Nanobody design against peptidyl-tRNA hydrolase

The target is peptidyl-tRNA hydrolase from Rhabditina.

Target sequence: MSTPSSSLVMYIILRRDLISALNWPVGAVATQAAHAATAALWTFREDAETIKYMEDMDNMHKVTLGVDSEAELDAAREKLEKKNLLHRVWVEDGMRVAIALKPYPKNTAKDATRQLKLF

Starting nanobody: QVQLVESGGGSVQAGGSLRLSCAASGKTFSLETMGWFRQAPGKEREGVAALLTTSGRTYYADSVKGRFTVSLDNAKNTVYLQMNSLKPEDTALYYCAATGAVLNVLSLKKYAEYWGQGTQVTVSA

None of these binders has been made or assayed, and all structures and binding effects are computed predictions.

Round 1 tries A101W in CDR3 of the starting nanobody, which has no reliable placement on the target. The result is a looser predicted binder, so the start remains the running best. The mutant cannot be placed either, leaving no contacts to explain the loss.

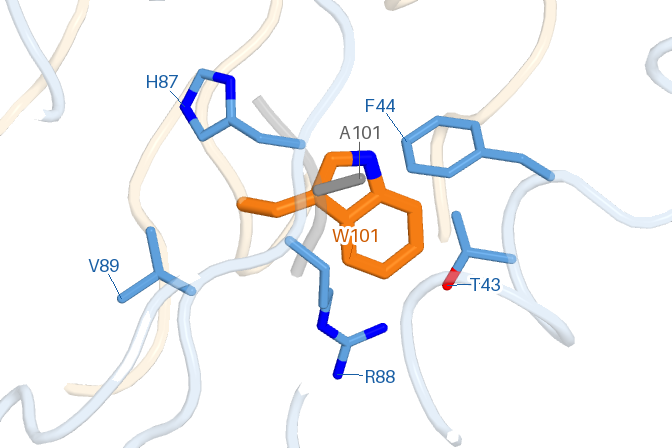
A101W is shown with the old side chain in gray, the new one in orange, and target F44, H87 and R88 in blue. These views use one predicted model apiece and draw its polar contacts as dashes; a bond that most other predictions lack is treated as absent in the text.

Round 2 pairs T54L in CDR2 with N104P in CDR3, again with no earlier contacts to go on. Their predicted effect is to strengthen binding, and both are kept. The binder now docks, with L54 against target D74 and R77, and P104 against target N84 and L86. Leucine may add nonpolar packing while proline steadies the loop, but their contributions cannot be separated.

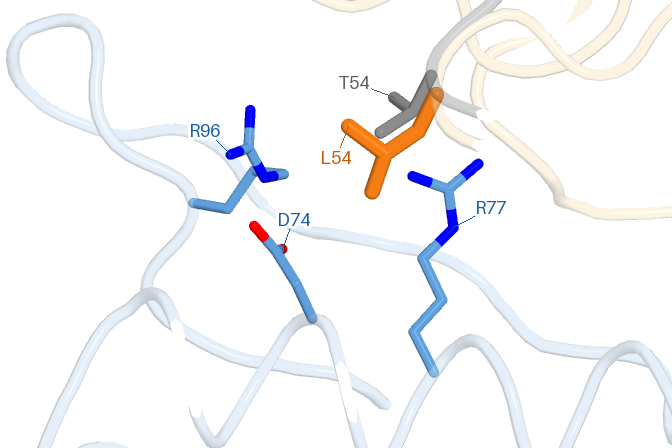
T54L is shown with target D74, R77 and R96.

Round 3 combines L54D with Y111R. L54 lies against target D74 and R77, and Y111, in CDR3, against target T43, F44 and L86. Relative to the running best, the pair is predicted to bind far worse and is dropped. Reliable docking is lost, perhaps because charges replace two side chains suited to packing.

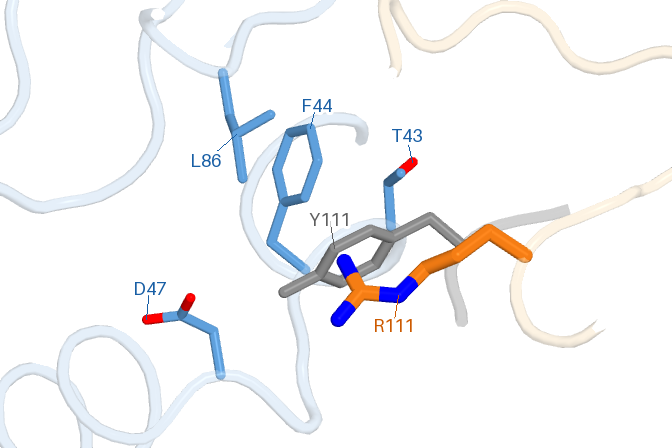
Y111R is shown with target T43, F44, D47 and L86.

Round 4 evaluates F29Y in CDR1, where phenylalanine touches target V91. The result is predicted to bind about as tightly as the running best, which stays unchanged. Tyrosine keeps that contact and also reaches target G94, so its hydroxyl seems tolerated but of little use.

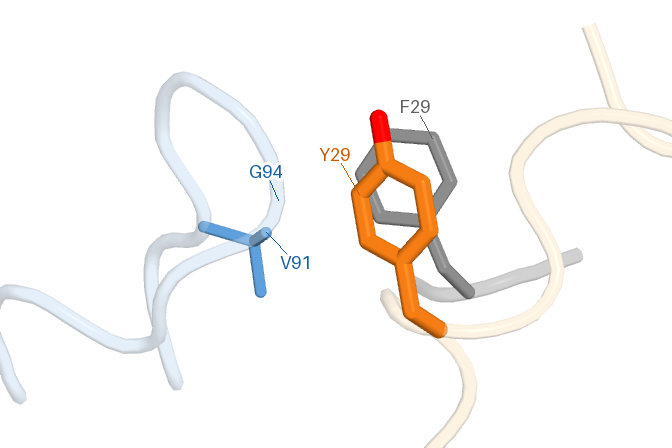
F29Y is shown with target V91 and G94.

Round 5 makes F29K and, in CDR3, K110G, replacing residues that touch target V91 and E46, respectively. Together they strengthen predicted binding and are carried forward. K29 meets target G94 and hydrogen-bonds to its backbone, though near the like charge of target R96, while G110 makes no lasting contact. The hydrogen bond may help, but neither mutation is tested alone.

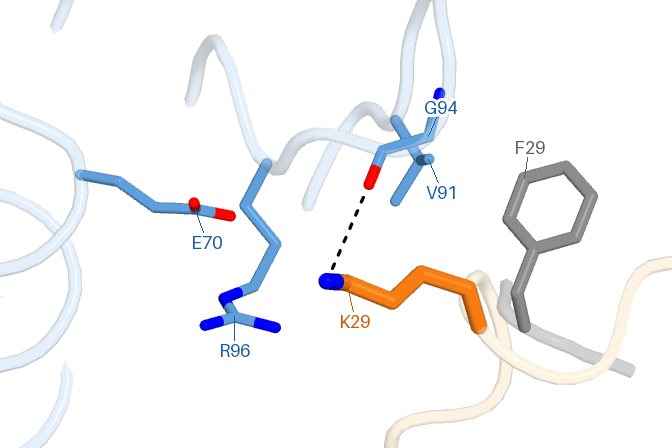
F29K is shown with target V91, G94 and R96.

Round 6 tries E32F in CDR1, where glutamate forms a salt bridge with target R77 and touches target V89. Compared with the running best, it is expected to bind better and is kept. F32 rests on target V89, V91 and R96, suggesting that covering these valines is worth more than the salt bridge. Binder V102, P104 and Y111 also gain packing on target R77, E81 and L86, respectively, while K29 leaves target G94 and R96.

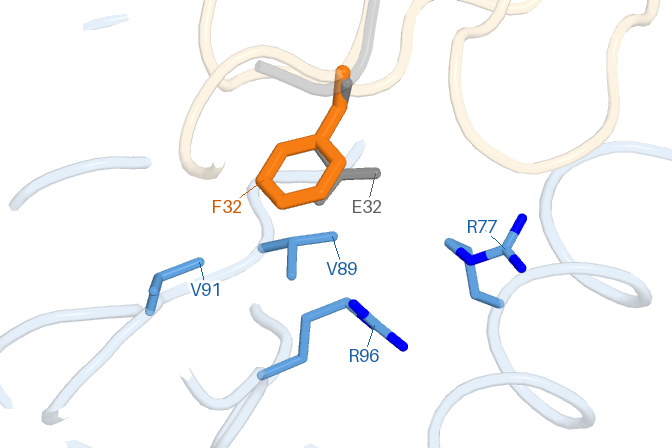
E32F is shown with target R77, V89, V91 and R96.

Round 7 combines L54F and G100L. L54 now sits against target R77 and R96, and G100, in CDR3, only grazes target R88 and V89. The result is a far looser predicted binder and is discarded. It has no dependable placement, possibly because one or both larger side chains crowd the interface.

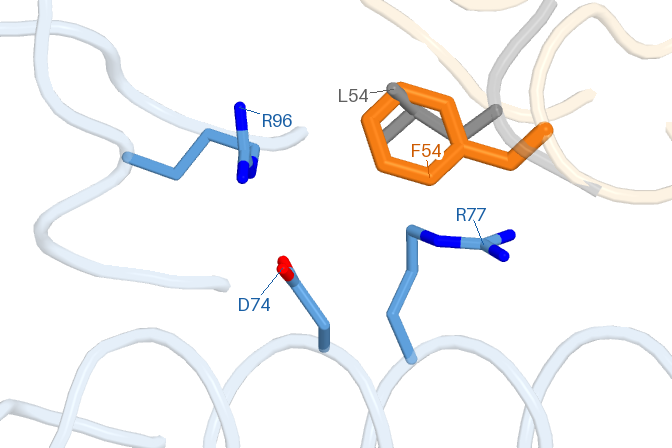
L54F is shown with target D74, R77 and R96.

Round 8 makes K29Y, V105L in CDR3, and the reversion G110K. The old residues only brush the target, K29 at V91, V105 at L86, and G110 at T43 and E46. The set strengthens modelled binding and becomes the running best. Y29 meets target V91, K110 lies against target E46 and hydrogen-bonds to its backbone, and L105 has no persistent contact. Binder S107 gains packing on target L86 and Y111 a hydrogen bond to target D47, while binder F32, V102 and P104 lose some packing. A better hold on the target's E46 and D47 loop may explain the gain, though no mutation is isolated.

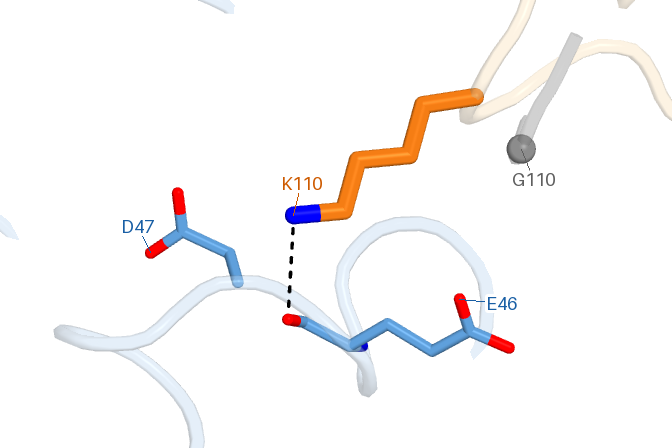
G110K is shown with target E46 and D47.

Round 9 pairs G100P with Y111R. G100 skims target R88 and V89, while Y111 rests on target F44 and L86 and hydrogen-bonds to target D47. Against the running best, the pair is predicted to bind far worse and is dropped. P100 touches target R88, and R111 meets target T43 and F44 and forms a salt bridge with D47. CDR1 gains packing, but binder R57 loses its salt bridge with target E81, and binder A101 and S107 come off target F44 and L86. The new charge pair apparently cannot offset these disruptions.

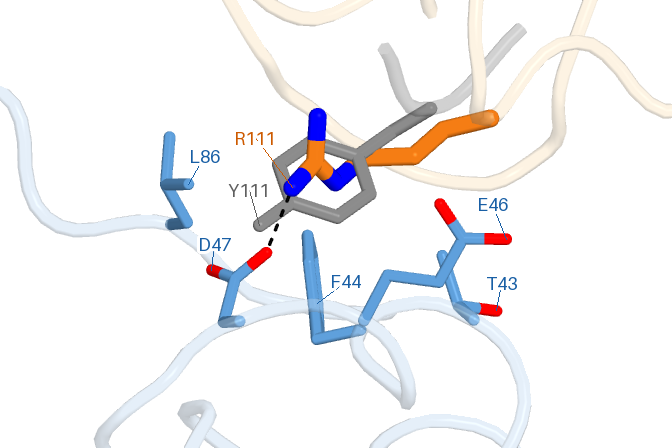
Y111R is shown with target T43, F44, E46, D47 and L86.

Round 10 evaluates L52N in CDR2 with G100N. L52 leans on target E81, and G100 still grazes target R88 and V89. The resulting binder is predicted to be far looser and is not kept. N52 hydrogen-bonds to target E81, as does binder Y59, and N100 touches target R88. These added contacts do not explain the loss, though partly burying polar groups may be costly.

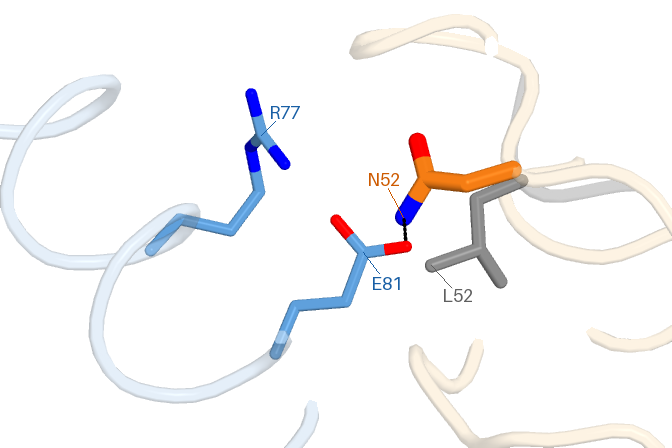
L52N is shown with target R77 and E81.

Round 11 tries G100D alone, at the glycine lightly touching target R88 and V89. Its computed effect is to strengthen binding, and it is carried forward. D100 forms a salt bridge with target R88. The complementary charge is the likely benefit, and the leucine, proline and asparagine tried here lack it, although each came with another mutation.

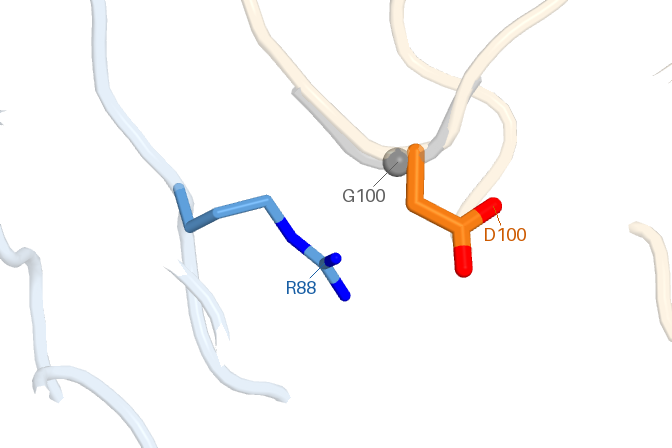
G100D is shown with target R88.

Round 12 changes CDR3 with A101S, V102P and L103F. A101 and L103 touch target F44, while V102 contacts target E81 and H87 and shares a backbone hydrogen bond with H87. Relative to the running best, the set is expected to bind far worse and is discarded. It no longer docks reliably. Proline lacks an amide hydrogen and may break the backbone pairing, but the changes beside target F44 could also be responsible.

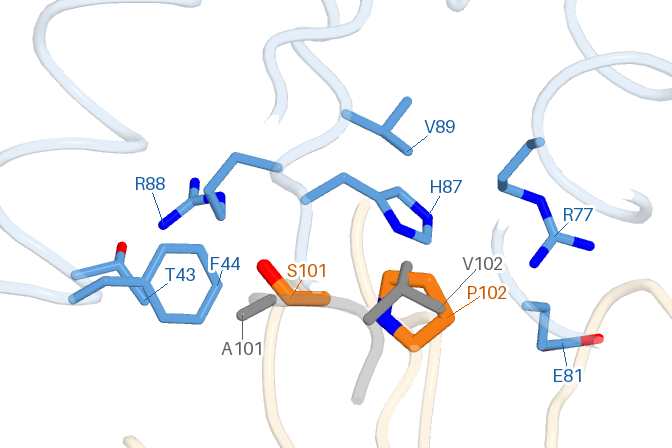
V102P and A101S are shown with target F44, E81, H87 and R88.

Round 13 combines L54D and V102G. L54 touches target R77 and R96, and V102 sits on target E81 and H87. The result is a far looser predicted binder, so the running best stands. No trustworthy placement emerges. Removing two nonpolar side chains probably costs packing, and glycine may also slacken CDR3.

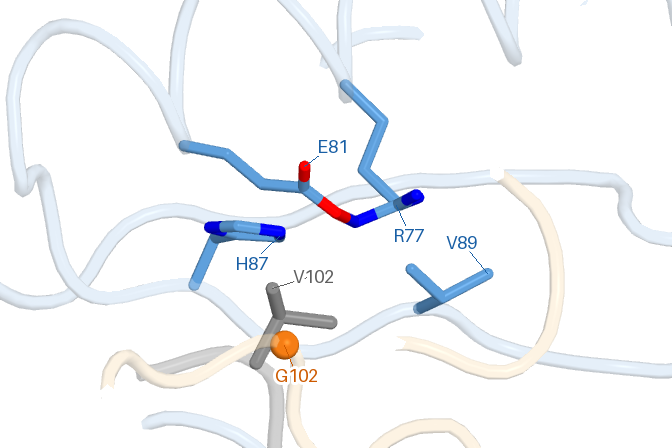
V102G is shown with target R77, E81, H87 and V89.

Round 14 tests L54D by itself, replacing the leucine against target R77 and R96. It greatly weakens predicted binding and is dropped. D54 still touches target R77 and forms a salt bridge with it, but sits near the negative charge of target D74. Repulsion and the loss of leucine's packing probably outweigh the bridge, and may contribute to the losses in rounds 3 and 13.

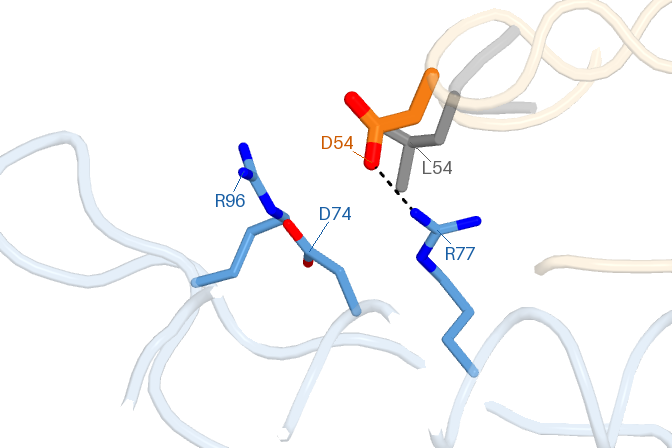
L54D is shown with target D74, R77 and R96.

Round 15 tries P104T, where proline rests on target N84. Compared with the running best, it is predicted to bind far worse, and proline stays. T104 touches the same residue, so contacts do not account for the drop. Proline's restraint on the CDR3 backbone may be what matters.

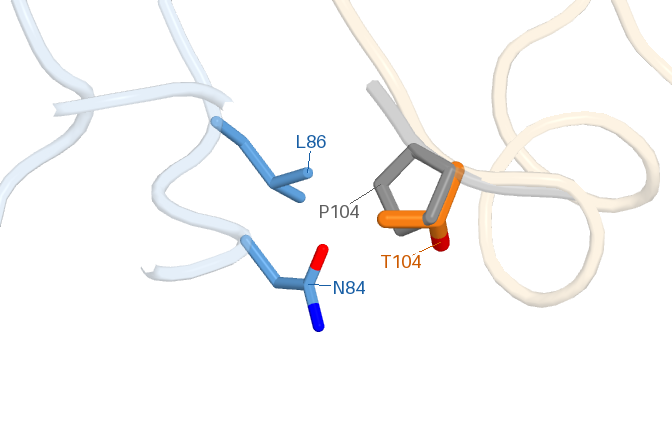
P104T is shown with target N84 and L86.

Round 16 evaluates L54A, L103W and E113Y. L54 touches target R77 and R96, L103 touches target F44, and E113, in CDR3, forms a salt bridge with target R88. The result is a far looser predicted binder and is discarded. It cannot be placed with confidence. Reduced packing at 54, extra bulk at 103 and the missing charge at 113 are all plausible causes.

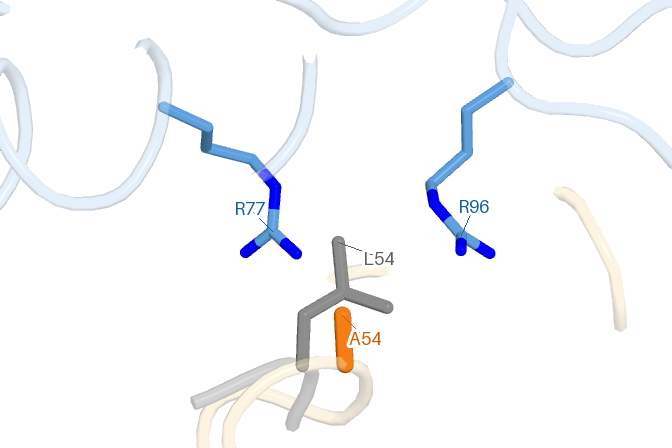
L54A is shown with target R77 and R96.

The best design overall comes from round 11. It carries F29Y, E32F, T54L, G100D, N104P and V105L, has a confidently modelled interface, and is predicted to bind far better than the start.

Final nanobody: QVQLVESGGGSVQAGGSLRLSCAASGKTYSLFTMGWFRQAPGKEREGVAALLTLSGRTYYADSVKGRFTVSLDNAKNTVYLQMNSLKPEDTALYYCAATDAVLPLLSLKKYAEYWGQGTQVTVSA

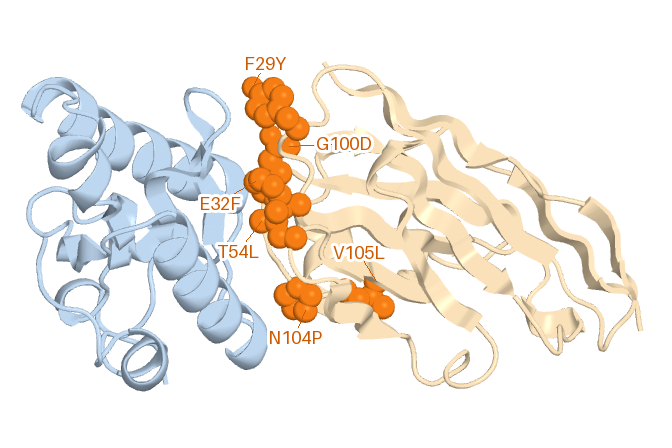
The final complex shows the target in pale blue and the binder in pale orange, with side chains that differ from the start as orange spheres.

Against this target, the predictions favor nonpolar packing supported by well-placed charges. Single mutations give the clearest evidence for phenylalanine at binder position 32 over target V89 and V91, leucine at 54 against target R77 and R96, aspartate at 100 opposite target R88, and proline at 104 beside target N84. Position 29 appears more forgiving.

The rest of the modelled interface is supported less directly. In CDR3, the aliphatic A101 and L103 and the aromatic Y111 cover target F44, V102 pairs with the backbone of target H87, K110 and Y111 hydrogen-bond to the backbone of target E46 and D47, and the acidic E113 joins D100 at target R88. In CDR2, L52, S55 and R57 gather around target E81, and Y59 hydrogen-bonds to target N84.

The predictions disfavor aspartate at binder position 54 and threonine at 104. From combined mutations only, they also caution against resizing L54, making L52 polar, placing arginine at 111, removing the charge at 113, or disturbing residues 101 to 103. A new salt bridge is favored where it replaces almost no contact, as at 100, and looks like a poor trade where it displaces a well-packed side chain.